Scientist: How does a nanobody grip a helical surface where glutamines and charged side chains mingle with small hydrophobic ones? The target is UPF0147 protein GXO28_07170 from Methanopyri.

The target sequence is: MTDYSQIFEQCRQLLDERIIQDDQIPRNVRRAAKKAIEILEDEGQSPGVRASTAISTLEEVVNDQNTPEYARPVLLQVIAALEQVRDEV

The starting nanobody is: QVQLQESGGGLVQAGDSLRLSCAASGRVFSILIMGWFRQAPGKEREFVAGIIWLTGSTHYADFVKGRFTISRDNVKNTVYLQMNSLKPEDTAVYYCAADKNGDGQYTPGAFNYWGQGTQVTVSS

Predicted starting complex, target first:
């Protein structure tokens, strides 16, 4: 089994440091990152559900016209890591 | 602030193997990509190998195909470069690098944190 808790913690740290703490990034993008973290921290849901729901949340902003180009690689890499958790059995 | 420290360089003969290490310290949780670059005397610094910290995905320069392997240890915050089948043209100072803003590019300009370098010398 994949150690999903380590991956979730790494995603949380990256979103916090690169998205949430950067006030040059629009509020809707920073808010989506905060929501994704809350979803990942909801231990009342299975890891697969947490990963899938967080992916959906981040996908809402990754292609948003207001998302800065430098933020897009960060969001895409978090999504890719969460897809690894979602796809493993 | 991220600090990078390379180790493992040295003098070897053509065909030998060598393993480089790069320990990261400081605010390591902000690293998106780590990589190895090299610089031979009189030449520009060139990309060797990179690894995306979060996913473990690897990328290699064309000249290293099949000979070098980059890997990571997220517990130790260390990146390794295993160099096999070394050639005299691999002689260079090897630098560990970490990016700042996560743009995903493997150019020297994309990386804001650099180690001091470790010399690799391959004799014929």
């Amino acid at each position: 089994m994949t150690d999903y808790s380590q991956i979730f913690e790494q995603c949380r740290q990256l979103l916090d440091e690169r998205i949430i703490q950067d006030d040059q990034i629009p509020r809707n993008v920073r808010r989506a990152a905060k929501k994704a973290i809350e979803i990942l921290e909801d231990e009342g849901q299975s890891p697969g559900v947490r990963a899938s729901t967080a992916i959906s949340t981040l996908e809402e902003v990754v292609n948003d016209q207001n998302t800065p180009e430098y933020a897009r690689p960060v969001l895409l890499q978090v999504i890719a890591a969460l897809e690894q958790v979602r796809d493993e059995v | 602030q991220v600090q990078l420290q390379e180790s493992g360089g040295g003098l070897v003969q053509a065909g030998d193997s060598l393993r480089l290490s790069c320990a990261a310290s400081g605010r390591v949780f902000s690293i998106l990509i780590m990589g190895w670059f090299r610089q031979a005397p009189g030449k520009e610094r060139e990309f060797v190998a990179g690894i995306i910290w979060l996913t473990g995905s690897t990328h290699y320069a064309d000249f290293v195909k099949g000979r070098f392997t980059i890997s990571r240890d997220n517990v130790k915050n260390t990146v390794y470069l295993q160099m096999n089948s070394l050639k005299p043209e691999d002689t260079a100072v090897y630098y560990c690098a970490a990016d700042k803003n996560g743009d995903g590019q493997y150019t020297p300009g994309a990386f804001n944190y650099w180690g001091q370098g470790t010399q690799v010398t391959v004799s014929s």

Colleague: It has to bury the greasy parts while giving the polar groups partners. Every structure and outcome here is a computed prediction, untested by experiment. Numbering runs sequentially along each chain, without an antibody scheme, and all mutations are in the nanobody.

Scientist: Trial 1 changes leucine 32 to threonine in CDR1. What does leucine touch, and what is the consequence?

Colleague: The starting design, our incumbent, has no dependable pose, so no contacts can be assigned. Binding is predicted to be reduced, and the smaller, more polar residue leaves the pose unsettled.

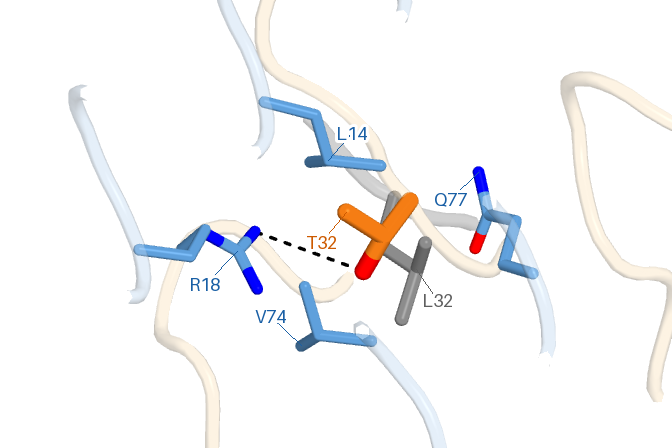
Leucine 32 to threonine, with the old side chain gray, the new one orange, and target residues Leu14, Arg18, Val74 and Gln77 blue. Each close-up shows one of several predicted models, with close polar atoms joined by dashes; a bond that most other predictions lack is treated as absent in the text.

Scientist: Is trial 2, phenylalanine 29 to leucine in CDR1, an improvement?

Colleague: No, it's a predicted step backward. Neither version docks convincingly, so contacts can't explain the cost of losing the ring.

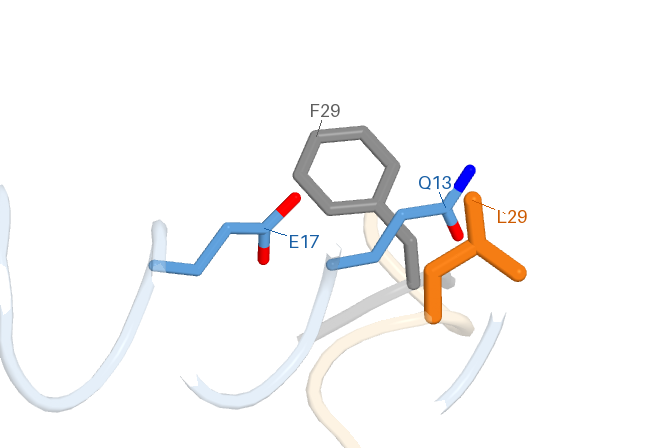
Phenylalanine 29 to leucine, with target Gln13 and Glu17.

Scientist: Trial 3 combines leucine 32 to valine, isoleucine 52 to phenylalanine and asparagine 101 to proline, one in each CDR. What is expected?

Colleague: Probably diminished binding. The pose stays uncertain, and the three effects can't be separated.

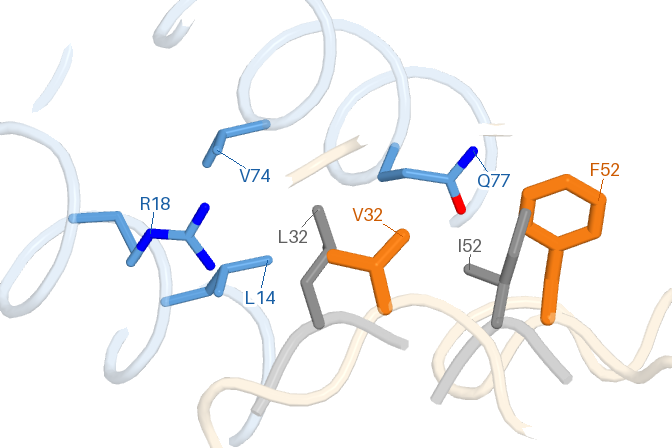
Leucine 32 to valine and isoleucine 52 to phenylalanine, with target Leu14, Arg18, Val74 and Gln77.

Scientist: Tell me whether trial 4, leucine 32 to aspartate, affects binding.

Colleague: It seems to: predicted binding weakens, again without a reliable pose. Threonine and aspartate both fare worse than leucine, suggesting a preference for hydrophobic bulk.

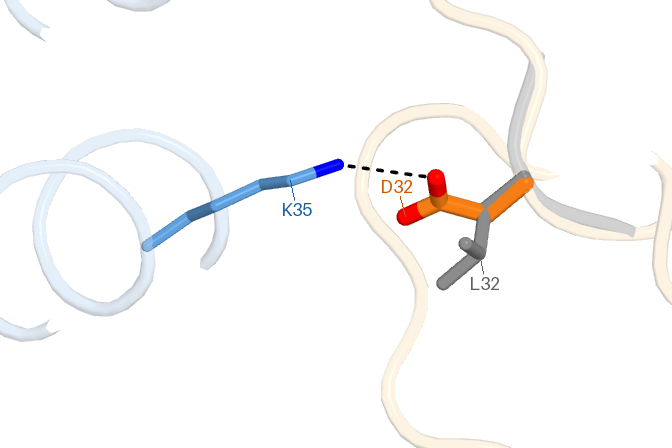
Leucine 32 to aspartate, with target Lys35 and the old binder laid onto the new pose.

Scientist: Summarise trial 5: arginine 27 to lysine and serine 30 to threonine in CDR1, plus leucine 54 to histidine in CDR2.

Colleague: Reduced binding is predicted. There are no trustworthy contacts before or after to say why.

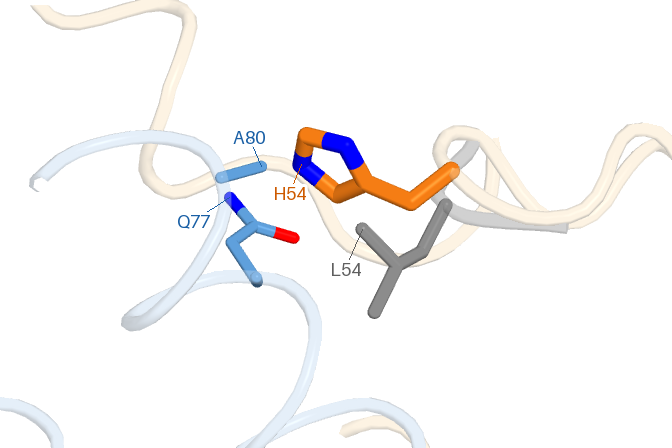
Leucine 54 to histidine, with target Gln77 and Ala80 and the old binder laid onto the new pose.

Scientist: Does trial 6, serine 30 to glycine, improve on the incumbent?

Colleague: Yes, it's a large predicted improvement, and becomes the incumbent. A well-defined pose appears, with the backbone of Gly30 hydrogen-bonding to the target's Arg18. Having no side chain, glycine may let the loop approach closely or bend in a way serine resists.

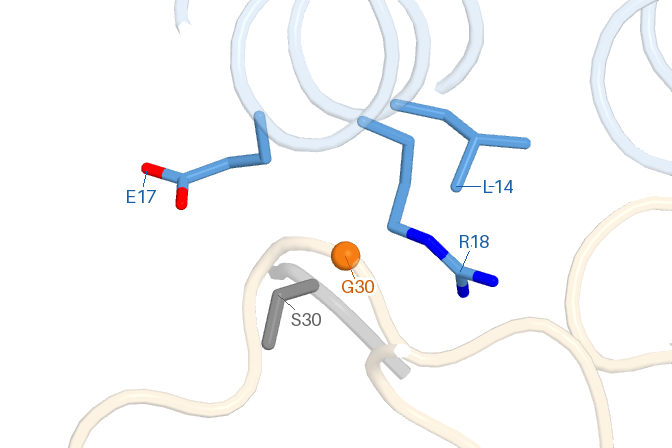
Serine 30 to glycine, with target Leu14, Glu17 and Arg18.

Scientist: Trial 7 changes isoleucine 31 to methionine. The isoleucine only grazes the target's Leu14 and Arg18. What should we expect?

Colleague: Probably much diminished binding, and the pose becomes uncertain. Such light contacts hardly explain that; perhaps the branched isoleucine helps shape CDR1.

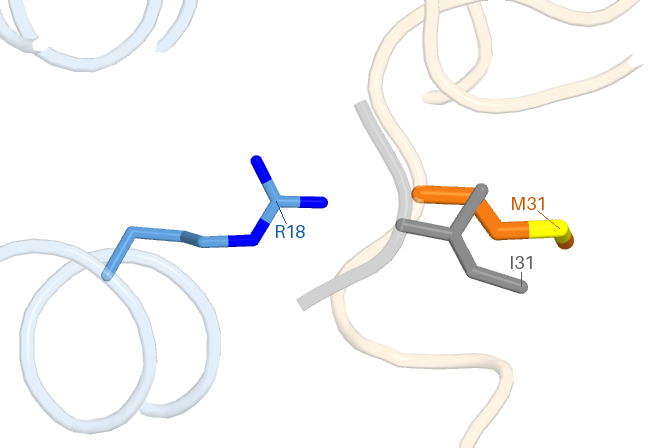
Isoleucine 31 to methionine, with target Arg18.

Scientist: Trial 8 changes isoleucine 52 to tyrosine, where isoleucine rests against the target's Gln77. Is binding affected?

Colleague: It seems so: predicted binding improves, and the mutation is kept. Tyrosine still lies against Gln77, while the binder's Leu32 gains packing on target Val74, and its Thr55 on Gln77. The broad ring may help seat the neighbouring residues.

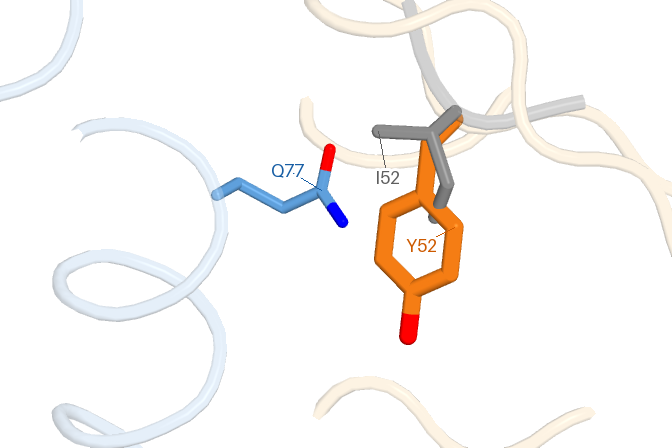
Isoleucine 52 to tyrosine, with target Gln77.

Scientist: Trial 9 is glycine 102 to tyrosine in CDR3, where the backbone hydrogen-bonds to the target's Arg18. What is the consequence?

Colleague: Greatly reduced binding in the model, with no clear pose. A bulky ring probably crowds the loop or distorts the backbone that meets the arginine.

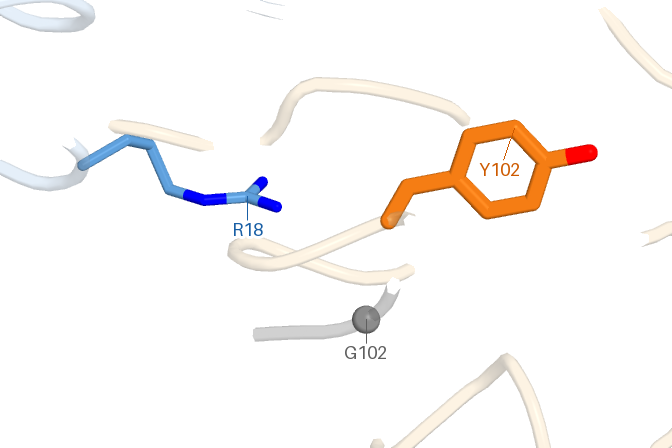
Glycine 102 to tyrosine, with target Arg18 and the variant laid onto the earlier pose.

Scientist: Trial 10 changes aspartate 99 to serine. That CDR3 aspartate forms a salt bridge with the target's Arg18. Is this an improvement?

Colleague: No, it's a big predicted step backward, and the docking is no longer reliable. Short, neutral serine can't balance arginine's charge, so the salt bridge looks like an anchor.

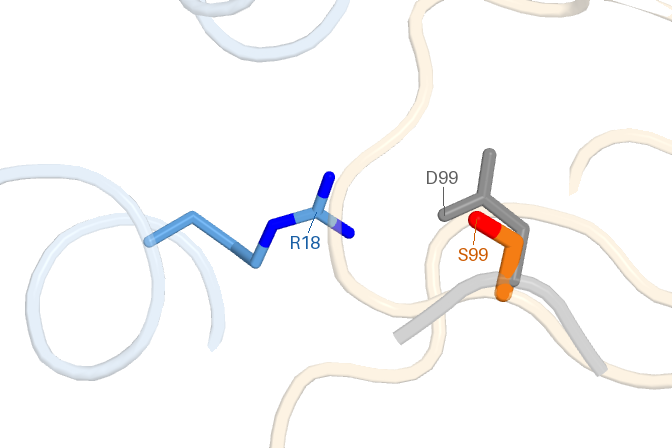
Aspartate 99 to serine, with target Arg18 and the variant laid onto the earlier pose.

Scientist: What is expected of trial 11, asparagine 101 to aspartate? The asparagine just brushes the target's Arg18.

Colleague: Probably diminished binding. Aspartate also just brushes it, forming no salt bridge, and the binder's Thr55 loses its packing on target Ala80. An extra negative charge apparently isn't enough without the right geometry.

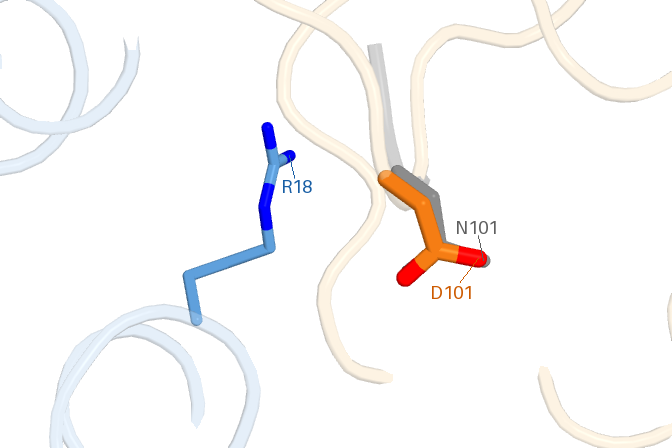
Asparagine 101 to aspartate, with target Arg18.

Scientist: Trial 12 changes lysine 100 to arginine. The lysine's backbone hydrogen-bonds to the target's Arg18. Does the swap matter?

Colleague: It seems to: predicted binding weakens. The new arginine keeps that bond and packs against Arg18, bringing like charges close. The binder's Leu32 trades packing on target Gln77 for Leu14, and both Leu32 and Trp53 gain backbone hydrogen bonds to Gln77, but Thr55 loses its hydrogen bond and packing there. Repulsion and those losses plausibly outweigh the gains.

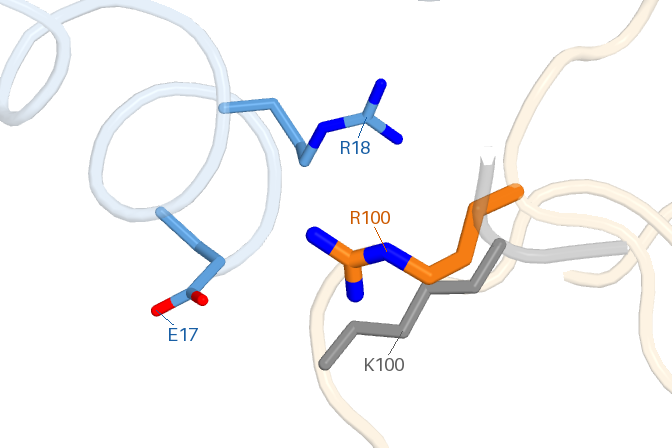
Lysine 100 to arginine, with target Glu17 and Arg18 and the old binder laid onto the new pose.

Scientist: Summarise trial 13: phenylalanine 29 to methionine, leucine 32 to isoleucine and glycine 102 to proline. On the target, the phenylalanine lies against Gln13 and Glu17, the leucine against Val74 and Gln77, and the glycine bonds to Arg18.

Colleague: Sharply reduced binding is predicted, with no settled pose. Proline could restrict the backbone facing Arg18, but either CDR1 mutation might also spoil the packing.

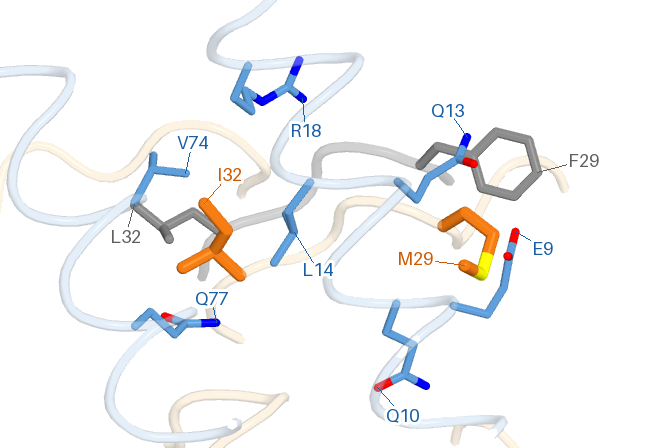
Leucine 32 to isoleucine and phenylalanine 29 to methionine, with target residues including Gln13, Leu14, Val74 and Gln77.

Scientist: Trial 14 combines glycine 30 to alanine, tyrosine 52 to aspartate and asparagine 101 to tyrosine. The glycine bonds to target Arg18, the asparagine skims it, and Tyr52 leans on target Gln77. Any improvement?

Colleague: No, a large predicted step backward, leaving the pose in doubt. Both earlier beneficial residues are replaced, a likely cause, though no mutation is isolated.

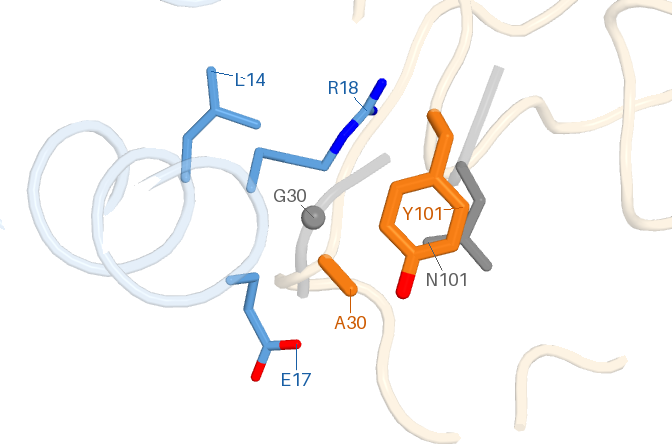
Asparagine 101 to tyrosine and glycine 30 to alanine, with target Leu14, Glu17 and Arg18 and the variant laid onto the earlier pose.

Scientist: Trial 15 changes leucine 54 to glutamate. The leucine nestles among the target's Gln10, Cys11, Gln77, Val78 and Ala81. What is the expected outcome?

Colleague: Probably far weaker binding, and no dependable pose remains. Glutamate would have to shed water to enter that largely nonpolar hollow, with no positive partner among those residues.

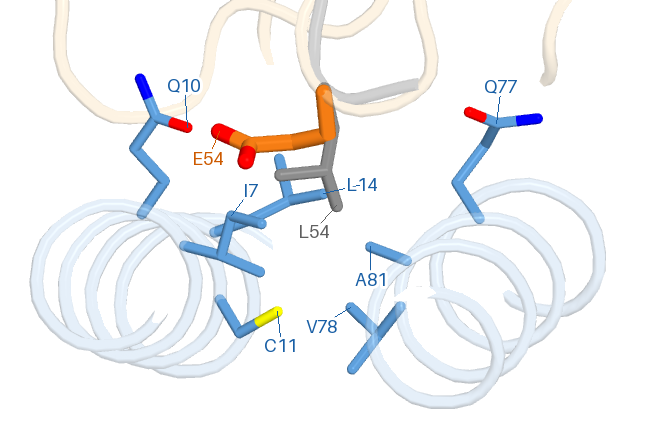
Leucine 54 to glutamate, with target residues including Cys11, Leu14, Val78 and Ala81 and the variant laid onto the earlier pose.

Scientist: Trial 16 combines phenylalanine 29 to histidine, tryptophan 53 to leucine and glutamine 105 to arginine. The phenylalanine packs against target Gln13 and Glu17; the others make no lasting contact. Does binding change?

Colleague: It seems to: predicted binding improves, and all three enter the incumbent. Histidine keeps the ring packing and adds a hydrogen bond to Gln13, while the binder's Leu53 and Arg105 find no stable partner. A polar ring plausibly suits this polar patch, but the gain belongs to the set.

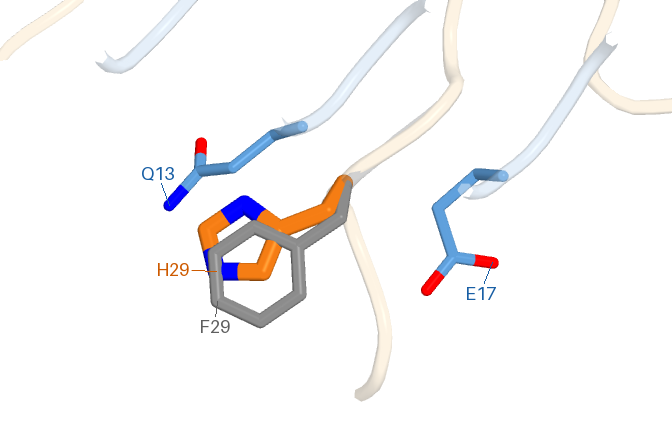
Phenylalanine 29 to histidine, with target Gln13 and Glu17.

Scientist: Summarise trial 17: histidine 29 to phenylalanine, glycine 30 to isoleucine and serine 57 to lysine. The histidine engages target Gln13 and Glu17, the glycine bonds to Arg18, and the CDR2 serine has no regular partner.

Colleague: Strongly reduced binding is predicted, without a credible pose. Phenylalanine was compatible with docking earlier, so I suspect bulk at position 30, though the lysine may contribute.

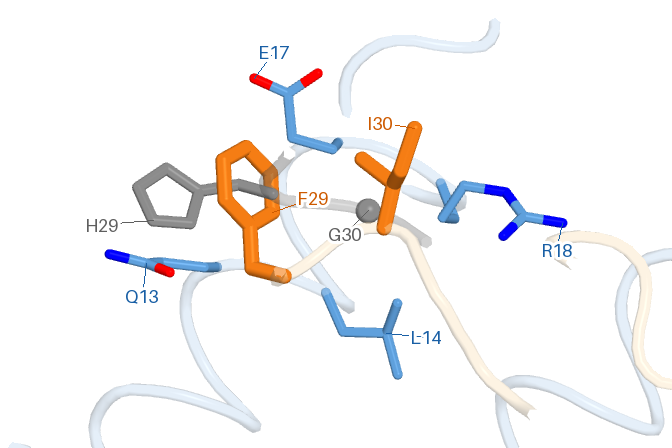
Histidine 29 to phenylalanine and glycine 30 to isoleucine, with target Gln13, Leu14, Glu17 and Arg18.

Scientist: Trial 18 revisits glycine 102 to tyrosine, whose glycine still bonds to target Arg18. Does it improve the present incumbent?

Colleague: No, it's again a large predicted step backward, and the pose is lost. The intolerance seems local, since it persists despite changes elsewhere.

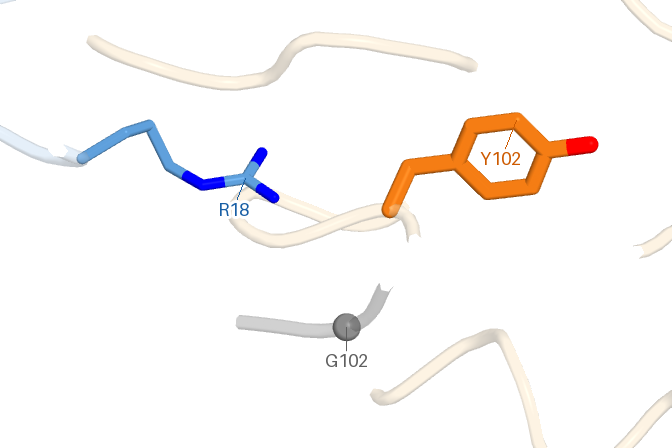
Glycine 102 to tyrosine, with target Arg18 and the variant laid onto the earlier pose.

Scientist: Which design is best overall?

Colleague: The one from trial 16, carrying His29, Gly30, Tyr52, Leu53 and Arg105. It has a confidently modelled interface and is predicted to bind far better than the start.

Its sequence is: QVQLQESGGGLVQAGDSLRLSCAASGRVHGILIMGWFRQAPGKEREFVAGIYLLTGSTHYADFVKGRFTISRDNVKNTVYLQMNSLKPEDTAVYYCAADKNGDGRYTPGAFNYWGQGTQVTVSS

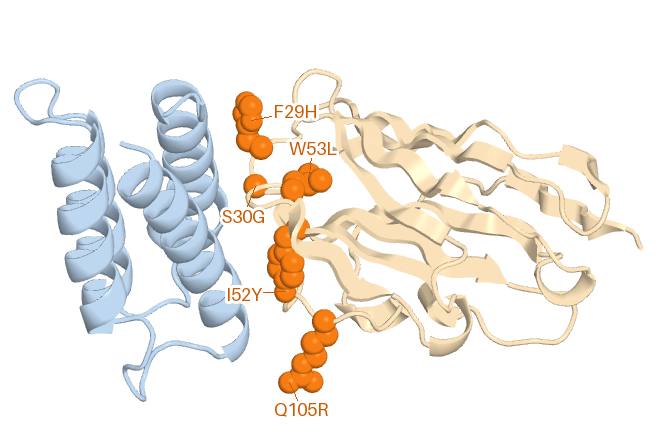
The final complex, with the target pale blue, the binder pale orange and side chains that differ from the start as orange spheres.

Scientist: So what does this target want from a binder?

Colleague: The predictions favor surrounding its Arg18 with a salt bridge from the binder's Asp99 and backbone hydrogen bonds from Gly30, Asp99, Lys100 and Gly102. They also favor hydrophobic anchors: the binder's Leu54 in the hollow by target Cys11, Val78 and Ala81, and Leu32 against target Pro73, Val74 and Gln77. That glutamine also takes packing from the binder's Tyr52 and a hydrogen bond from Thr55. Along the polar edge, the binder's His29 meets target Gln13 and Arg27 pairs with target Glu17, while Asp103 rests on target Tyr70.

The models argue for keeping the binder's Ile31, and against side chains at its positions 30 and 102, polar replacements for its anchoring leucines, neutralising Asp99, or pressing another positive charge against the target's Arg18.